A binder at this site on a bacterial globin faced a mixed chemical problem: covering aromatic rings and prolines, many of them on loops, while accommodating the charged arginines among them. The starting point was a 70-residue minibinder with one helix and four strands.

Target sequence: MSDQHPRYFRDPSDPIYTPADGPRGTVAPYRGLYEIMGEDNIKTMLRDFYRKLGTSKIAGMFTGDLDKASERSALFFIGLMGGPPLYHQTYGPPRMRARHIPFRITEDFRQEWLRLFNEVLDDSDRYQFPDAHLPEFRAFLEGFSSWMVNSEGP

Starting binder: MFEEISWEEANELVPQPGRSTYLYKNGKDIWEYLVKDGDKKYLLRVILNEDDSTKFQKRKLTDEEYEKLR

The two are predicted to dock like this:
């Protein structure tokens, strides 16, 4: 089997896989980030990330309107980073693990997702992302993404 | 007209670039994707119900409808 993610949707008949360690406690992002970075920088960061996803080995599910998908994701991050709760206002309670149930998310998928997000963060000056808060944001991504894993195997 | 399809069929449809949508309504999450099966073009609907069950549906698109969604 290649590194590609060949099945996009989780088999609904399978029990939901939870890794043996389960989701770990996570640090939250610094809530001053929204004030420092501004809404447009956060949106640009997520747009750059989604465009990387769309050309990656996990691109299979990222072929639609990536800019719109990235804006939806950005609304979620804006709220976490101390901005207004735009995601909740538009889509109701986030329930992120539940909302990923239809999609097959493995540890291999998670590792590529993290690699790509960290590449975007390596260019932090582009988004006015303060360096002092990068380590805890990277740790947040580790914990948040581990909560999304729902399938065994590659 | 949307018709229900299996998980296996949903995974055989080939995602296409173009418009996709997400909607949260009446306790359900609904994603729509532009997909192909050979020359046949469809809108794929993925539905997450309140009880966490998942349904897959497709609707055949004419070439004209497909080009408007690209």
């Amino acid at each position: 089997m290649s590194d590609q993610h060949p099945r996009y949707f989780r088999d609904p008949s399978d029990p939901i896989y939870t890794p043996a360690d389960g989701p770990r406690g996570t640090v939250a992002p610094y809530r001053g980030l929204y004030e420092i970075m501004g809404e447009d920088n956060i949106k640009t960061m997520l747009r750059d990330f989604y465009r990387k996803l769309g050309t990656s080995k996990i691109a299979g599910m990222f072929t639609g309107d990536l800019d719109k998908a990235s804006e939806r994701s950005a609304l979620f991050f804006i709220g976490l980073m101390g901005g207004p709760p735009l995601y909740h206002q538009t889509y109701g309670p986030p329930r992120m693990r539940a909302r990923h149930i239809p999609f097959r998310i493995t540890e291999d998928f998670r590792q590529e997702w993290l690699r790509l997000f960290n590449e975007v963060l390596d260019d932090s000056d582009r988004y006015q992302f303060p360096d002092a808060h990068l380590p805890e944001f990277r740790a947040f991504l580790e914990g948040f993404s581990s909560w999304m894993v729902n399938s065994e195997g590659p | 007209m949307f018709e229900e399809i299996s998980w296996e069929e949903a995974n055989e449809l080939v995602p296409q670039p173009g418009r996709s949508t997400y909607l949260y309504k009446n306790g359900k999450d609904i994603w729509e994707y532009l997909v192909k099966d050979g020359d046949k073009k469809y809108l794929l609907r993925v539905i997450l119900n309140e009880d966490d069950s998942t349904k897959f549906q497709k609707r055949k698109l004419t070439d004209e409808e497909y080009e408007k969604l690209r």

All structures and outcomes here were computed predictions, and none was measured at the bench.

At the start, the binder's W7 lay along the target loop from R7 to P12, and binder residues A10, N11, L44, V46 and F56 gathered around target F9. The binder's W31 and L48 met the target around P102, while its D29 formed salt bridges with target R95 and R99. Each trial was built on, and compared with, the best design so far, called the parent sequence.

## Trial 1: positions 10 and 33

With A10→D in the helix and Y33→F in strand 2, the design was predicted to bind far worse. A10 had touched target F9, and Y33 target F103, but the variant had no reliable placement. A carboxylate beside F9 may have been costly, although neither swap was tested alone.

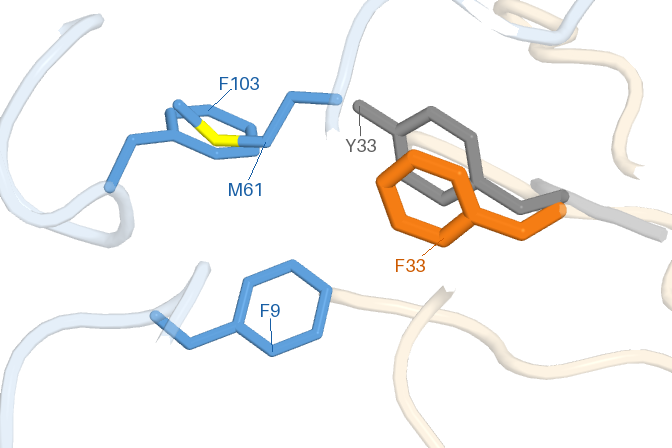
Y33→F overlaid on the parent's pose, with the old side chain gray, the new one orange, and target F9, M61 and F103 blue. Here and below, any dashes link polar atoms that lie close in one sampled model; a bond that most other predictions lack is treated as absent in the text.

## Trial 2: position 56

F56→E, in strand 4, was predicted to destabilize the complex severely. The phenylalanine had rested against target F9 and P12, and with glutamate no dependable complex emerged. Those nonpolar rings probably offered nothing to repay stripping water from a charge.

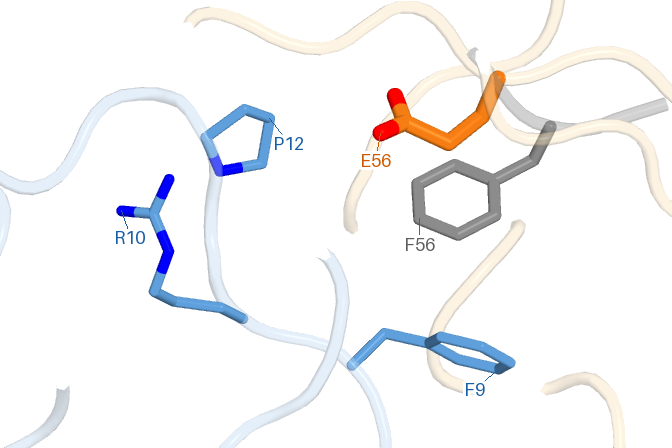
F56→E beside target F9, R10 and P12.

## Trial 3: positions 31 and 33

Two strand 2 swaps, W31→F and Y33→L, gave a variant predicted to bind much worse. W31 had spanned target R99, P102 and F103, with Y33 also against F103. Smaller side chains may have left this patch poorly covered, but the new pose was too uncertain to tell.

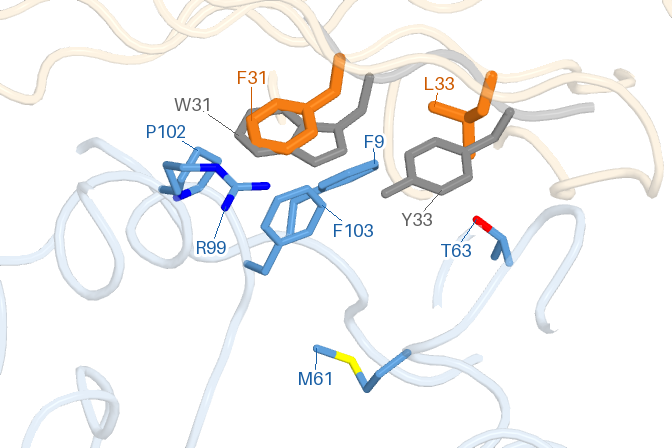
W31→F and Y33→L, with target residues including R99, P102 and F103.

## Trial 4: position 22

Y22→R, in strand 1, left predicted binding about the same and was not kept. Like tyrosine, arginine lay against target R72 and Y91, but the hydrogen bond to target R99 gave way to two neighbouring positive charges. Binder Y33 also left target F103. Packing at position 22 apparently mattered more than that bond.

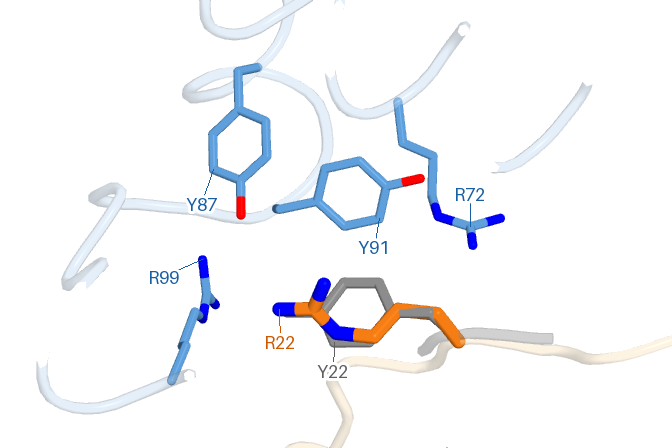
Y22→R among target R72, Y87, Y91 and R99.

## Trial 5: positions 10, 31 and 44

Combining A10→Q, W31→Y and the strand 3 swap L44→N was predicted to destabilize the complex greatly. A10 and L44 had bordered target F9, and W31 had covered the target's P102 patch. Polar amides plausibly suited the F9 ring poorly, though without a credible pose their effect could not be separated from the loss of tryptophan.

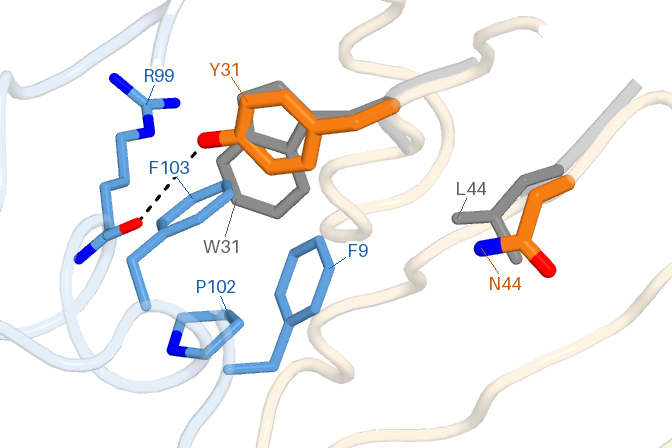
W31→Y and L44→N near target F9, R99, P102 and F103.

## Trial 6: positions 22 and 48

The variant carrying Y22→V and, in strand 3, L48→Q was predicted to bind worse. Glutamine retained leucine's contacts with target I101 and P102, whereas valine kept none of tyrosine's with target R72, Y91 and R99. Binder Y24 and Y33 lost packing too. Valine may have been too short, or glutamine too polar for its neighbours.

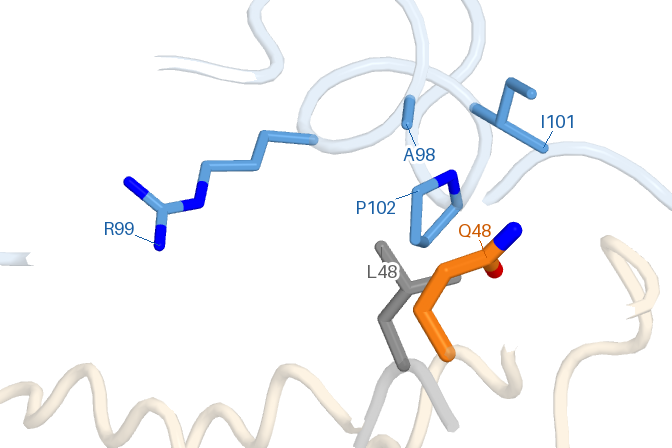
L48→Q beside target A98, R99, I101 and P102.

## Trial 7: positions 7, 10 and 29

W7→F and A10→L in the helix, with D29→W in strand 2, were predicted to destabilize the complex sharply. No trustworthy pose remained. Phenylalanine could not reproduce W7's hydrogen bonding to the target backbone, leucine may have crowded target F9, and tryptophan could not form D29's salt bridges. Any of these might have contributed.

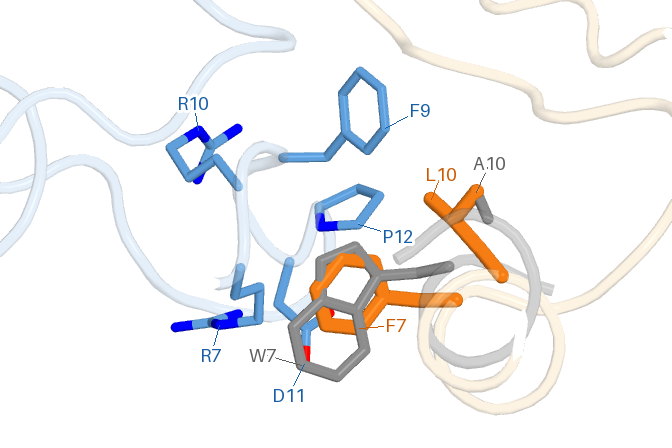
W7→F and A10→L along target R7, F9, R10, D11 and P12.

## Trial 8: positions 10, 15 and 16

The helix swaps A10→S, P15→A and Q16→P made little difference to predicted binding, so the parent sequence stood. Serine still touched target F9, but the binder shifted: A15 and P16 met target H5, whereas P15 had met target Y8 and T63. New contacts, such as binder V14 on target F9, may have offset losses at binder G18 and Y22.

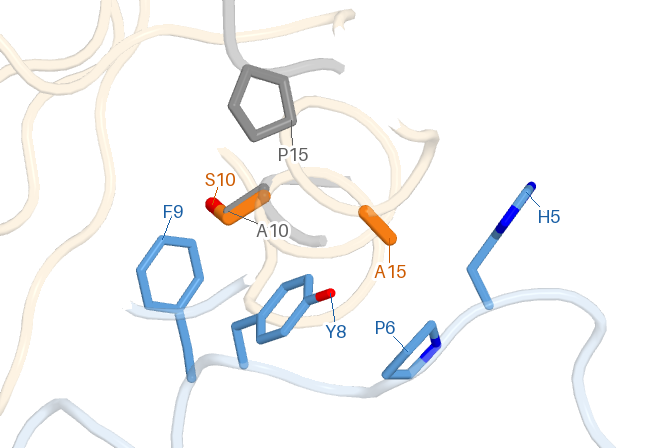
P15→A and A10→S near target H5, P6, Y8 and F9, with the parent overlaid on the variant's pose.

## Trial 9: positions 14, 18 and 22

With V14→W in the helix and G18→S and Y22→F in strand 1, the design was predicted to bind better, and it became the parent sequence. Valine had made no consistent contact, while tryptophan reached target Y8, F9, M61 and T63 and hydrogen-bonded to the backbone of target G60. S18 lost glycine's backbone bond to target D65, and F22 leaned on target R99 instead of hydrogen-bonding to it. Burial of the large indole seemed the likeliest benefit, but no variant isolated it.

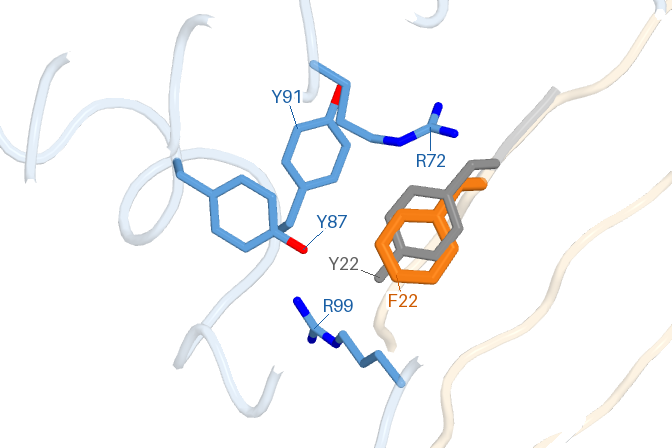
Y22→F among target R72, Y87, Y91 and R99.

## Trial 10: position 56

F56→L was predicted to destabilize the complex. Leucine held on to target F9 but no longer reached P12, and binder W7 lost its hydrogen bonds to that loop's backbone, bonding to target D11 instead. Taken with the glutamate result, this suggested that the position needed the ring's breadth as well as its nonpolar character.

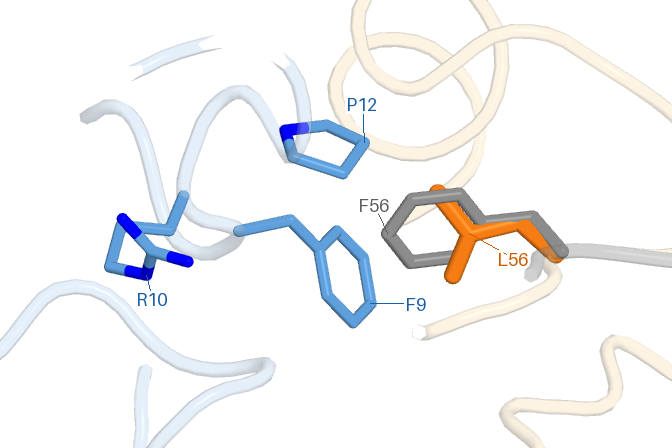
F56→L beside target F9, R10 and P12.

## Trial 11: positions 14 and 22

After W14→M and F22→Q, the design was predicted to bind worse. Methionine still met target Y8, F9 and T63, but lost the contact with M61 and the bond to G60. Glutamine only grazed target R72 and Y91, where phenylalanine had packed. Losing either aromatic surface could have accounted for the decline.

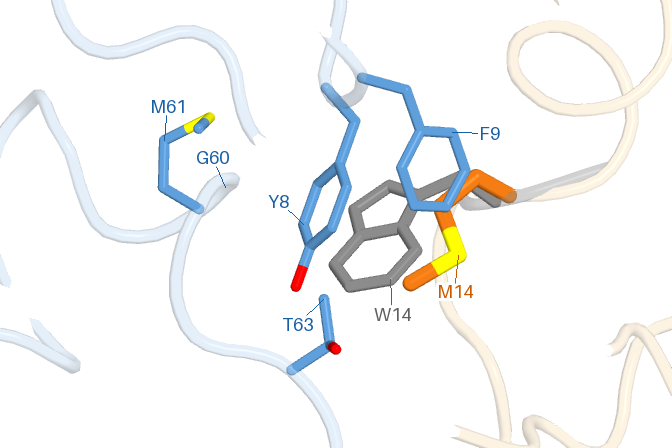
W14→M with target Y8, F9, G60, M61 and T63.

## Trial 12: position 48

The single swap L48→A was predicted to destabilize the complex. Alanine touched target P102 but fell short of I101, and binder W31 and D52 lost their respective contacts with those two residues. Leucine's bulk probably supported its neighbours' packing as well as its own.

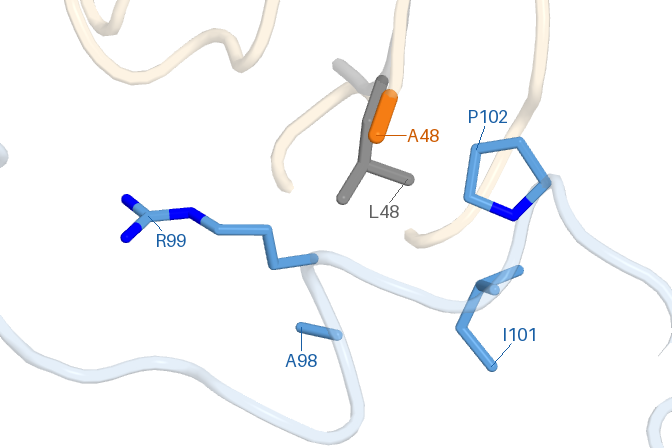
L48→A beside target A98, R99, I101 and P102.

## Trial 13: positions 7, 14 and 29

W7→H, W14→F and D29→W produced a design predicted to bind worse. Both smaller rings lost their hydrogen bonds to the target backbone; H7 also left target R7 and F9, and F14 left target M61 and T63. W29 replaced the salt bridges with packing against target R95 and R99 and a bond to the backbone of target Y91, which apparently did not make up for the combined losses.

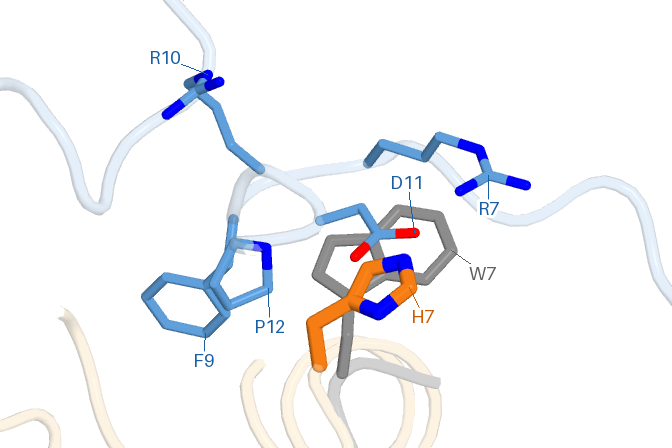
W7→H along target R7, F9, R10, D11 and P12.

## Trial 14: positions 11, 14 and 31

Together, N11→Y, W14→Y and W31→D were predicted to destabilize the complex drastically. N11 had hydrogen-bonded to the backbone of target Y8 and F9, and both tryptophans had covered broad patches. The variant could not be placed with confidence, perhaps because several anchors changed at once.

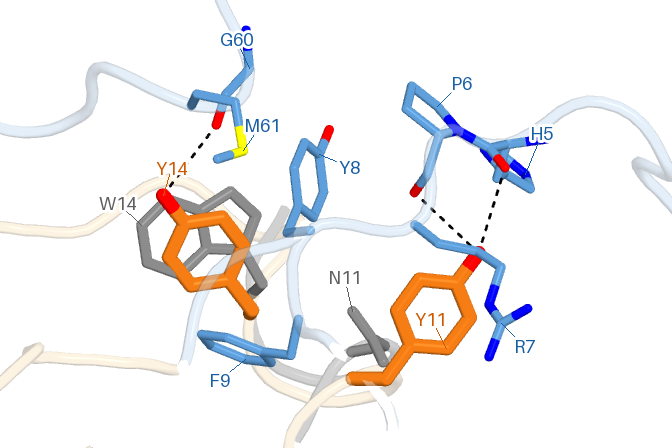
W14→Y and N11→Y, with target residues including Y8, F9, G60 and M61.

## Trial 15: positions 11, 46 and 56

A variant with N11→Q, V46→F in strand 3 and F56→I was predicted to bind far worse. Its pose was unreliable, so the cause stayed open. Glutamine may have overshot asparagine's backbone partners, phenylalanine may have overfilled valine's space between target F9 and P102, and isoleucine lacked the ring that had reached target P12.

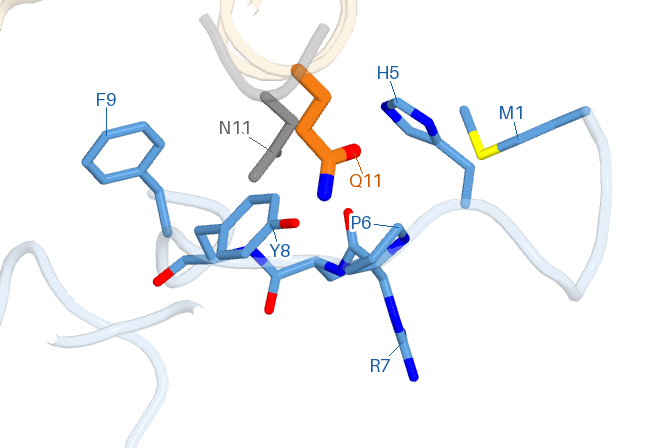
N11→Q overlaid on the parent's pose, near target residues including R7, Y8 and F9.

## Trial 16: position 17

P17→A, in strand 1, was predicted to stabilize the complex and was carried forward. Proline had simply rested against target T63, whereas alanine made a backbone hydrogen bond to it. Removing proline freed an amide NH and loosened the chain, which may have allowed that bond and outweighed some lost packing at binder W14 and Y24.

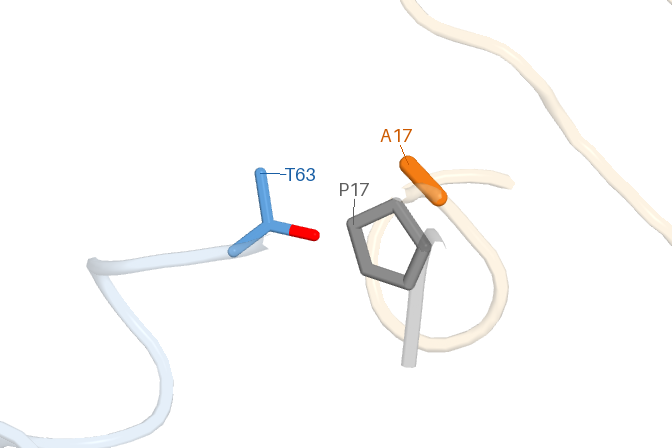
P17→A next to target T63.

## Trial 17: positions 19 and 52

With R19→K in strand 1 and D52→L in strand 4, the design was predicted to bind better, and both swaps were kept. R19 had sat near the positive charge of target K68, while K19 merely brushed target G64. D52 had touched target I101, and leucine instead settled against target I16 and A98. Less repulsion, a better nonpolar match or both may have helped, despite binder W7 losing its bond to the backbone of target R10.

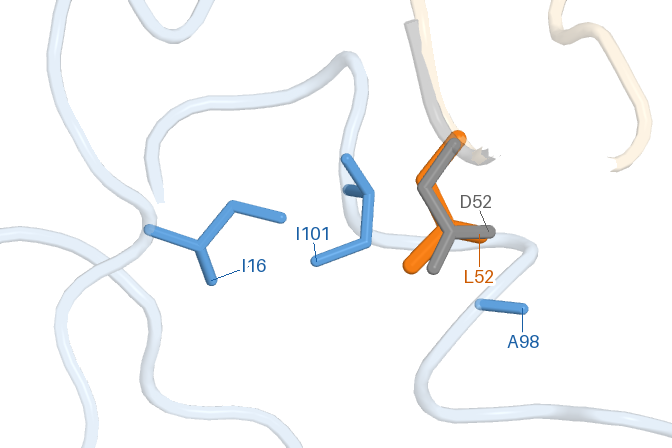
D52→L with target I16, A98 and I101.

## What the predictions favored

The best design came from trial 17 and carried V14→W, P17→A, G18→S, R19→K, Y22→F and D52→L. It was predicted to bind far better than the start, with a confidently modelled interface.

Final binder: MFEEISWEEANELWPQASKSTFLYKNGKDIWEYLVKDGDKKYLLRVILNEDLSTKFQKRKLTDEEYEKLR

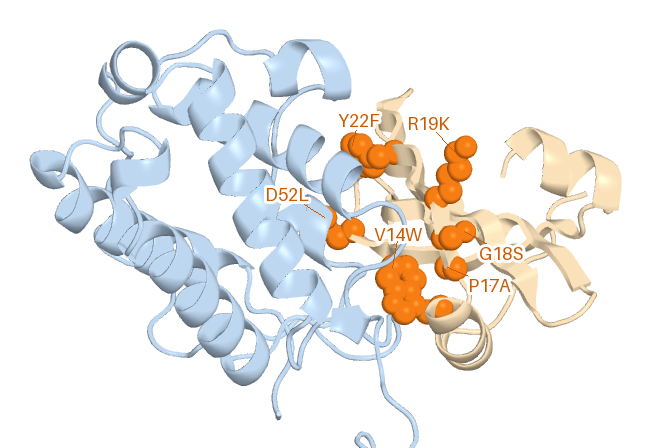
The whole final complex, with the target pale blue, the binder pale orange and side chains changed from the start as orange spheres.

The predictions favored enclosing target F9 and its loop with large aromatics: tryptophans at binder positions 7 and 14, which both packed and hydrogen-bonded to backbone, and phenylalanine at 56. A small residue at 10, asparagine at 11 and valine at 46 accompanied them. Along target A98 to F103, they favored binder W31 and leucines at 48 and 52, with D29 pairing with target R99. In strand 1, they preferred alanine to proline at 17, and a side chain at 22 long enough to reach target Y91.

The evidence was firmest at binder positions 17, 48 and 56, since most other preferences came from combined swaps. In these predictions, the changes to avoid were shrinking the tryptophans or L48, removing the ring at 56, and placing a carboxylate against target F9.